# Reading a minibinder's interface with a DUF2203 protein

The target is a DUF2203 domain-containing protein from an Acidobacteriota bacterium.

Target sequence: MDAEPSEPKLFTVQEAQEVVEKIRPMVDRMLRAFSQIREEIESATHEKSLQPGDSEVAQRLESRGVAPRLLKEINGTIQAIQSYGCVVNGPEVGLIDFPCLLGNEIVFLCWKFGEPKIGHWHRIPDGFAGRRALLERDDGAQSVTIVH

Starting minibinder: MIYPKTRKSYTDDVYLRVRSYYDEKSGLFLKIINFFDPKKQYNLVLIFLASSKEKLKEKRKEAIKELEEESEKNPDLKEFLKVFKEDVKKELE

Predicted complex (target, then binder):
């Protein structure tokens, strides 16, 4: 918790899309670090007597420093991504939200790793599960629209 | 195997989202906390990993102490701390 955030930013769809292209490889790296934690757990489980829930696996990973090192890498990557002004809302699943002004309400433009572009938005309390598709304008530009 | 649980908390126009995972085979607990204050555009992500619920609780208590010290320099943290302490208190019941 050492860095102070930059000035708050509200994104247009185009600005958010430009950031997605810059952060995509960083989000990929973050997800790979989470996968590596799971791989270390699975490897340690197979090395032991194969008893489910054996806490020795977790203690071994912590004592070896593998999980703390990978978490430090993840935290550093999150800070780098968020320095663009976006919110890493689901670092373990690659969910990135971009604050956007819709009328007088701040909403999130929503992107999940693997999606080719930003195509959705949601009210902050609704989260990913309640996201709605963006509507395109006739000139191919995208805008945020409230649909009841 | 991971078994996610998610909860949301709302107070004074701020948002706290907590996702909890437990890997039954290793006994590892992962907790991810997102906090967003839309008025201040303040955003915080905390990740905790521990081998037991007790160790996870201690790590969160240590984080609270660190954040309390930092909140003297960064008032935006005060609202997060209020909501975060309440979330931790609820979990202990």
């Amino acid at each position: 918790m050492d860095a102070e955030p930059s000035e708050p930013k509200l994104f247009t769809v185009q600005e958010a899309q430009e950031v997605v292209e810059k952060i995509r490889p960083m989000v990929d790296r973050m997800l790979r670090a989470f996968s590596q934690i799971r791989e270390e757990i699975e490897s340690a489980t197979h090395e032991k007597s194969l008893q489910p829930g054996d806490s020795e696996v977790a203690q071994r990973l912590e004592s070896r420093g593998v999980a703390p090192r990978l978490l430090k890498e993840i935290n550093g990557t999150i800070q780098a991504i968020q320095s663009y002004g976006c919110v890493v809302n689901g670092p373990e699943v690659g969910l990135i939200d971009f604050p956007c002004l819709l009328g007088n309400e701040i909403v999130f433009l929503c992107w999940k790793f693997g999606e080719p572009k930003i195509g959705h938005w949601h009210r902050i309390p609704d989260g990913f599960a309640g996201r709605r598709a963006l509507l395109e304008r006739d000139d191919g530009a995208q805008s945020v629209t409230i649909v009841h | 195997m991971i078994y996610p649980k998610t909860r949301k908390s709302y107070t004074d126009d701020v948002y706290l989202r907590v996702r909890s995972y437990y890997d039954e085979k290793s006994g590892l607990f992962l907790k991810i906390i997102n906090f967003f204050d839309p008025k201040k555009q303040y955003n915080l992500v905390l990740i905790f990993l521990a081998s037991s619920k007790e160790k996870l609780k201690e790590k969160r208590k240590e984080a609270i102490k660190e954040l309390e010290e930092e909140s003297e320099k960064n008032p935006d943290l005060k609202e997060f701390l209020k909501v975060f302490k309440e979330d931790v208190k609820k979990e202990l019941e």

Every structure here is modelled, and every verdict on binding is a prediction from those models, not a measurement.

## The binder's sheet and its loops

What happens when D23W/V45Y puts two large rings on the binder's sheet, where Asp23 grazes target Ile41 and Val45 rests on target Ile78? The modelled interface deteriorates, and the starting design remains the current lead. No reliable bound arrangement emerges, so crowding is only a guess, and neither mutation can be singled out.

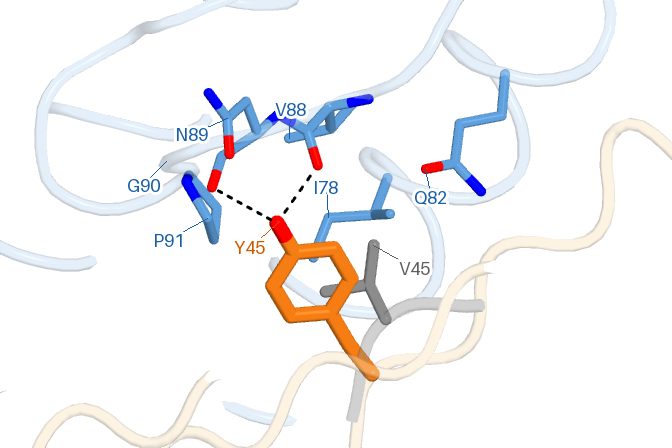
V45Y near target Ile78, Gln82 and Pro91, with the old side chain gray, the new one orange and target residues blue. Dashes in these pictures mark polar contacts in a single prediction; the discussion ignores those that don't recur across predictions.

How does G27A/L30D/P38L fare, given that binder Gly27 has no steady partner, Leu30 brushes target Phe34, and Pro38 skims target Ile106 and Ile124? It is expected to reduce affinity greatly, and the binder's placement becomes uncertain. A charge beside Phe34 could be costly, as could altering the glycine and proline that shape the backbone.

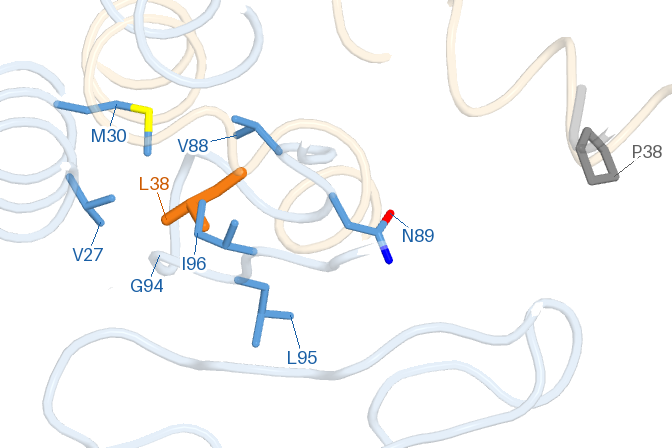
P38L, with the variant laid onto the earlier design's pose, shown with target Val27, Met30 and Leu95.

Binder Phe36 lies against target Val87, Phe108 and Ile124, so what does adding a hydroxyl with F36Y do? The modelled interface improves greatly, and this becomes the current lead. Tyr36 touches the same residues, so the contacts do not explain the gain. Perhaps the ring preserves the hydrophobic fit while the hydroxyl suits the patch's exposed edge.

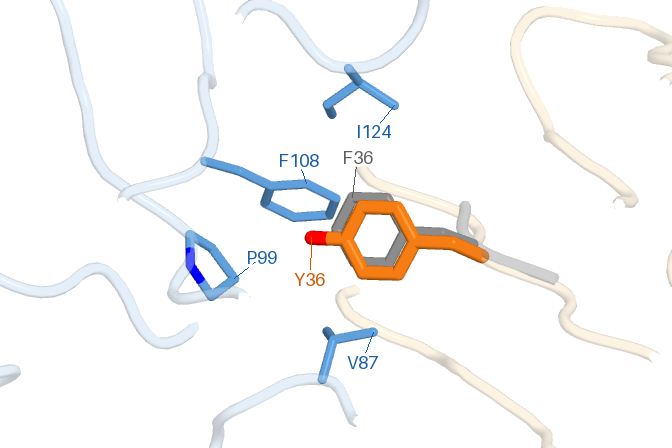
F36Y among target Val87, Pro99, Phe108 and Ile124.

What about K8R, where the binder's lysine hydrogen-bonds to the backbone of target Pro125? Predicted affinity is essentially unchanged, and the current lead stays. Arg8 finds no lasting partner, while binder Lys25 picks up target Glu42. The lost bond may matter little, or the new contact may offset it.

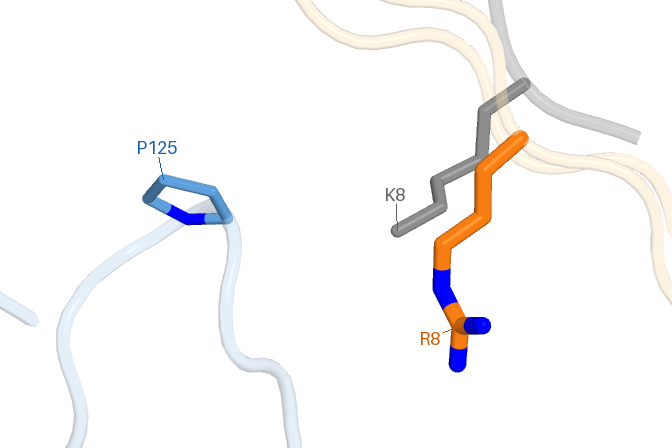
K8R beside target Pro125.

## Along the fourth strand

Binder Glu24 shares a backbone hydrogen bond with target Gly53, Leu30 grazes target Phe34, and Leu49 sits against target Ile37 and Leu71. What follows from E24D/L30F/L49F? The variant is expected to be a much weaker binder. Phe30 now presses on Phe34 and Phe49 keeps the leucine's partners, but Asp24 loses its contact. The binder shifts, breaking its Tyr21 hydrogen bond to target Glu92 and its Ser51 contact with target Ala58. The added bulk may be levering the sheet out of position.

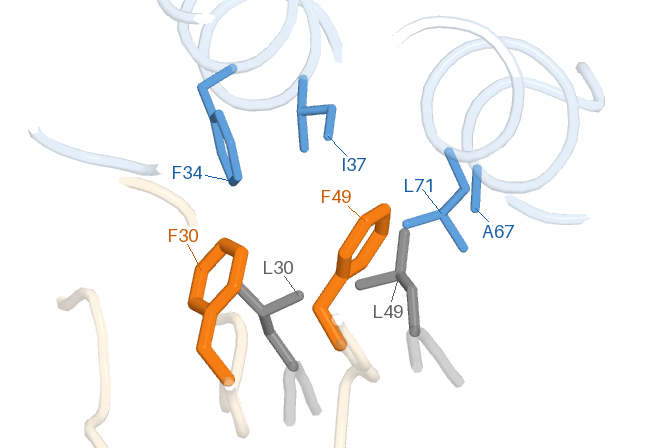
L49F and L30F with target Phe34, Ile37, Ala67 and Leu71.

And if L49H alone changes the leucine facing target Ile37 and Leu71? The modelled interface deteriorates sharply, leaving no dependable pose. These hydrophobic partners probably offer a polar histidine nothing in exchange for the water it must shed.

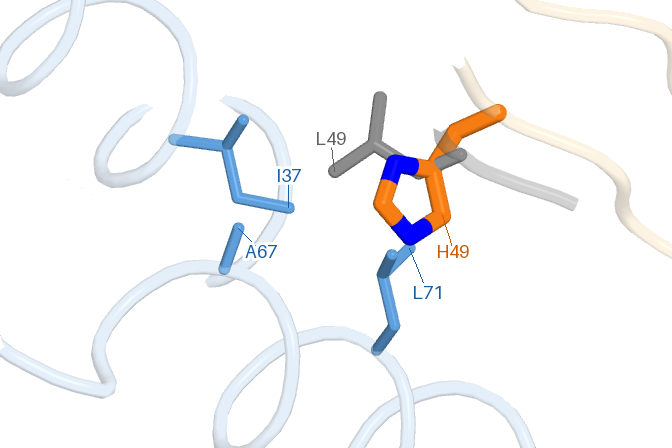
L49H beside target Ile37, Ala67 and Leu71.

What does P38A/V45I do, with binder Pro38 lightly touching target Ile106 and Ile124, and Val45 resting on target Ile78? Expected affinity falls steeply. Ala38 has no steady contact, while Ile45 keeps Ile78 and adds target Pro91. The loop may need proline's rigidity, or position 45 may have little spare room; this round cannot separate the two.

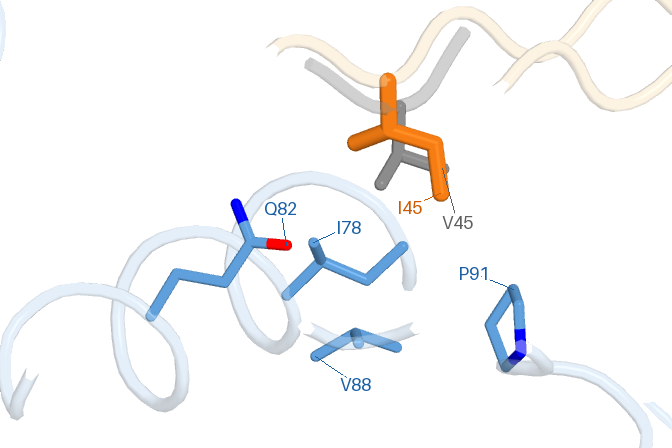
V45I with target Ile78, Gln82, Val88 and Pro91.

Binder Lys39 has no regular partner, Gln41 touches target Pro8 and hydrogen-bonds to the target's Lys9 backbone, and Asn43 hydrogen-bonds to target Gln82 while leaning on target Val87. Where does K39H/Q41N/N43L take the design? It is expected to reduce affinity substantially. His39 only grazes Pro8, Asn41 stays against it, and Leu43 meets Gln82 and Val87. Both hydrogen bonds vanish, along with binder Asn34's packing against target Asn89, and together these losses plausibly explain the decline.

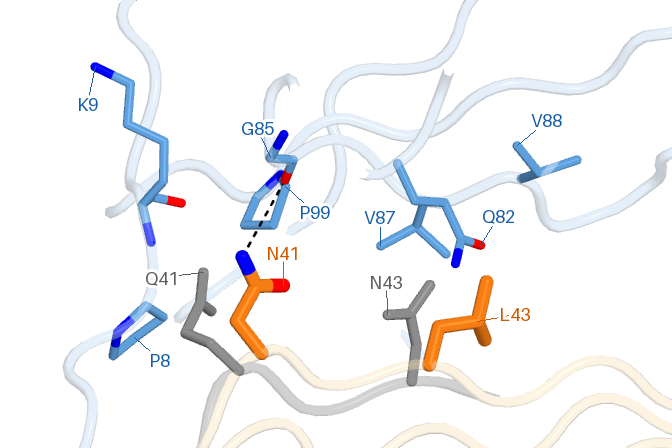
N43L and Q41N with target Pro8, Lys9, Gln82 and Val87.

## Across the face of the sheet

How does the interface respond to L30P/Y36R, replacing the leucine near target Phe34 and the tyrosine on target Val87, Phe108 and Ile124? In the model it deteriorates severely, and no convincing complex forms. Proline may disrupt the strand's backbone hydrogen bonding, and arginine brings charge to a hydrophobic patch. Either could suffice.

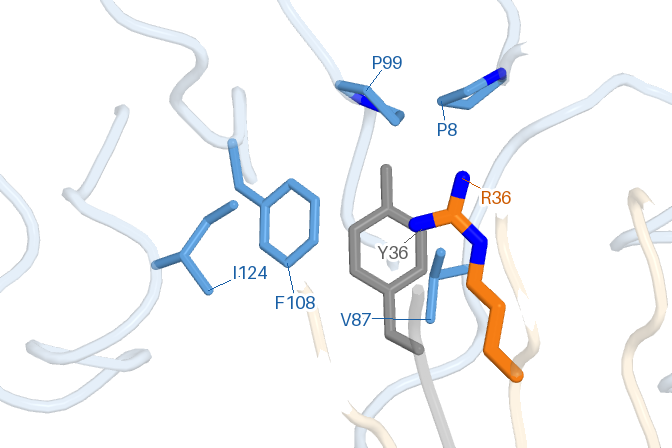
Y36R with target Val87, Pro99, Phe108 and Ile124.

Binder Ser26 and Leu28 both touch target Ile41, Leu28 also reaches target Ala58, and Val45 meets target Ile78. What comes of redistributing bulk with S26L/L28S/V45W? A far weaker binder is expected, with no trustworthy placement. Serine may give up useful hydrophobic contact, and tryptophan may be too large, though their effects are entangled.

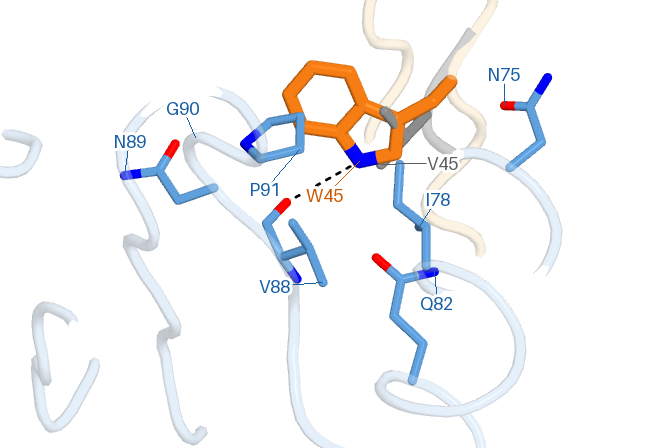
V45W with target Asn75, Ile78, Gln82 and Pro91.

Binder Ile32 lies on target Pro91 and Glu92, so what does a positive charge from I32K bring? The modelled interface deteriorates. Lys32 does form a salt bridge with Glu92 and a hydrogen bond to the target's Asn89 backbone, but the binder adopts a different pose. The new polar contacts apparently do not repay the loss of isoleucine's fit.

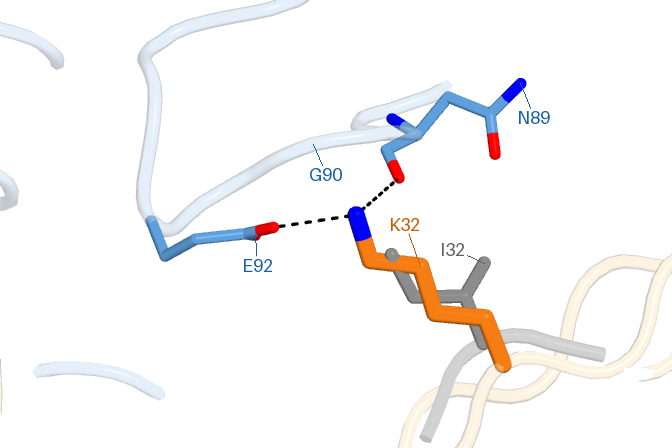
I32K with target Asn89, Gly90 and Glu92, the old binder laid onto the new pose.

What of Y21R/S26K/N43V, when binder Tyr21 hydrogen-bonds to and lies against target Glu92, Ser26 touches target Ile41, and Asn43 engages target Gln82 and Val87? This round is expected to reduce affinity markedly. Lys26 gains a salt bridge to target Glu42, but Arg21 merely skims target Glu92 and Val93, and Val43 keeps its neighbours without the hydrogen bond. The pose shifts, and binder Arg19 loses its bond to the target's Asn89 backbone. A new charge pair seems a poor substitute for well-placed hydrogen bonds.

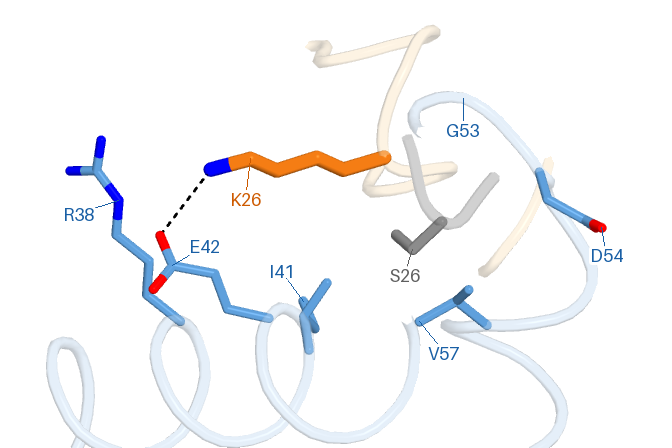
S26K with target Arg38, Ile41 and Glu42.

Binder Arg19 bonds to that Asn89 backbone and forms a salt bridge with target Glu92, while Ile32 covers target Pro91 and Glu92. How does R19N/I32F turn out? The modelled interface deteriorates badly, and the binder cannot be placed with confidence. Asparagine lacks arginine's reach and charge, and phenylalanine may crowd the target's loop.

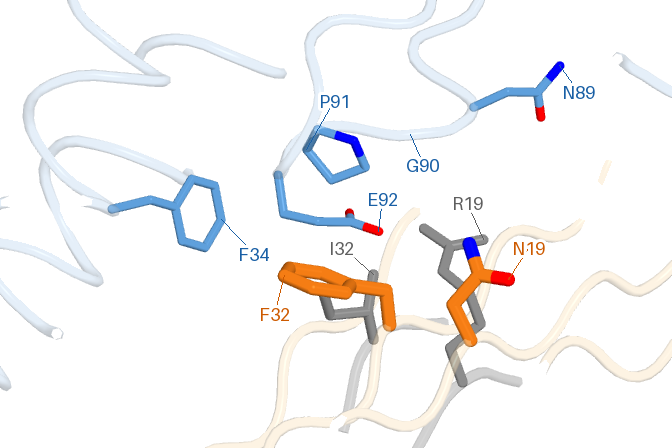
I32F and R19N with target Phe34, Asn89, Pro91 and Glu92.

## The flanks of the interface

Binder Leu28 touches target Ile41 and Ala58, Asn34 lies on target Asn89 and hydrogen-bonds to the target's Val88 backbone, and Gln41 engages target Pro8 and the Lys9 backbone. What does L28I/N34V/Q41F yield? It is expected to be a stronger binder and becomes the current lead, with Tyr36 retained. Ile28 keeps only Ile41, Val34 keeps Asn89, and Phe41 spreads across target Pro8, Leu10 and Ile106. That broader hydrophobic contact may outweigh the lost backbone bonds, although no mutation here is tested alone.

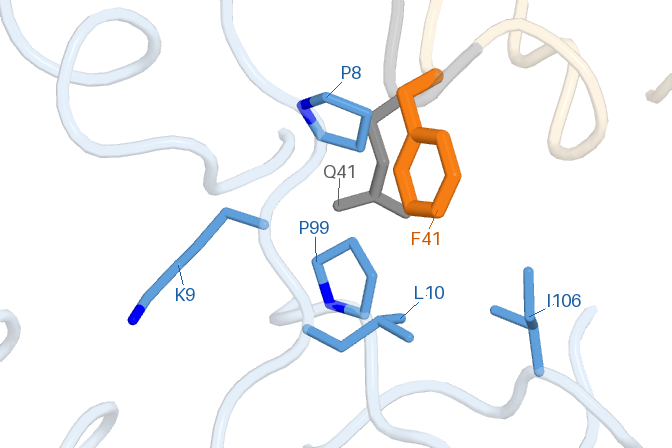
Q41F with target Pro8, Lys9, Leu10 and Ile106.

What happens with D23H/K55R, given that binder Asp23 grazes target Ile41 and Lys55 has no steady contact in the current lead? The pair is expected to enhance affinity, and both mutations carry forward. His23 settles against Ile41 and hydrogen-bonds to target Glu42, while Arg55 forms a salt bridge with target Glu62. Binder Lys25 also gains target Thr45, and Ile28 gains target Ala58 and Leu61. Removing an acid near one glutamate and extending a base toward another could both contribute.

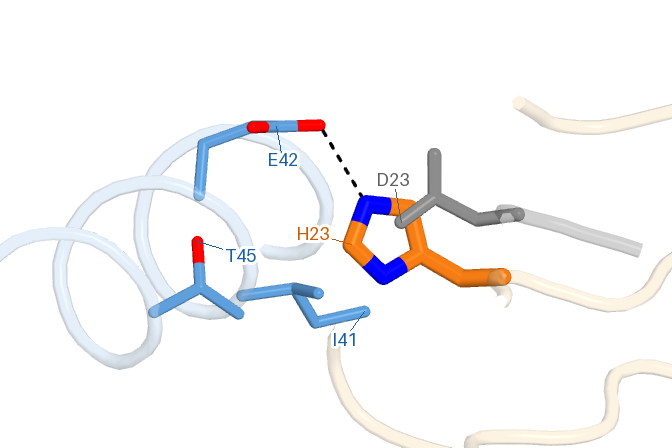
D23H beside target Ile41, Glu42 and Thr45.

With binder Ile28 now among target Ile41, Ala58 and Leu61, what does I28K do? The modelled interface deteriorates greatly, so the current lead stands. Lys28 retains only Ile41. Binder Leu30 gains contact with target Phe34, but binder Lys25, Leu49 and Ser51 lose their packing against target Thr45, Glu62 and Gln59, respectively. A charge in this hydrophobic spot probably unsettles the surrounding fit.

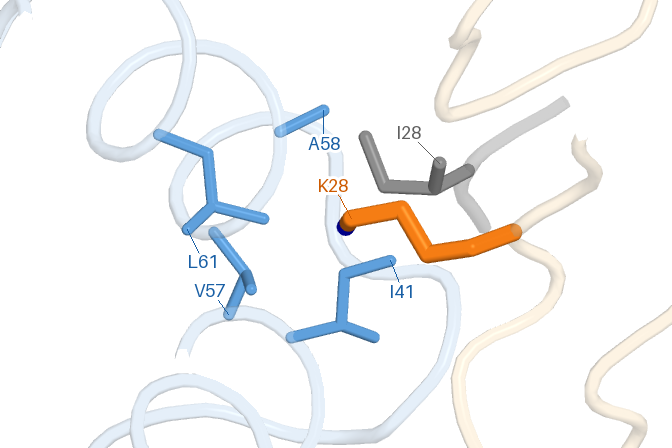
I28K with target Ile41, Val57, Ala58 and Leu61.

## What this target wants

The best design carries D23H/L28I/N34V/F36Y/Q41F/K55R. Its interface is modelled with confidence, and it is expected to be a much stronger binder than the starting design.

Final sequence: MIYPKTRKSYTDDVYLRVRSYYHEKSGIFLKIIVFYDPKKFYNLVLIFLASSKERLKEKRKEAIKELEEESEKNPDLKEFLKVFKEDVKKELE

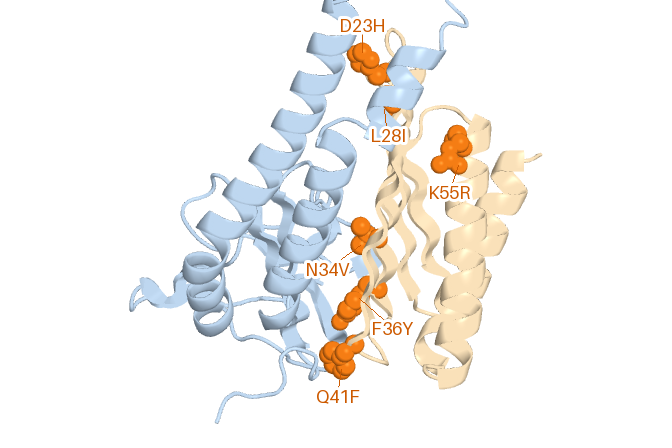
The whole final complex, with the target pale blue, the binder pale orange and side chains that differ from the start as orange spheres.

The predictions favor a binder sheet whose hydrophobic side chains are sized to their partners. The clearest gain is tyrosine at binder position 36, against target Val87, Phe108 and Ile124. Single mutations also support aliphatic residues over the polar replacements tried at three positions: Ile28 against target Ile41, Ala58 and Leu61, Ile32 on target Pro91, and Leu49 by target Leu71. Phe41, over target Pro8, Leu10 and Ile106, and the compact Val34 and Val45 have support only from combined mutations.

Around this core, the favored design keeps specific polar pairings: binder Arg19 and Tyr21 with target Glu92, Asn43 with target Gln82, His23 with target Glu42, and Ser51, Arg55 and Lys59 with target Glu62.

The predictions disfavor lysine at binder positions 28 and 32 and histidine at 49. With less certainty, because those mutations come in groups, they also discourage enlarging Val45 or replacing Leu30, Pro38 or Asn43. In these models, an added contact or salt bridge does not pay when the binder moves out of its established pose.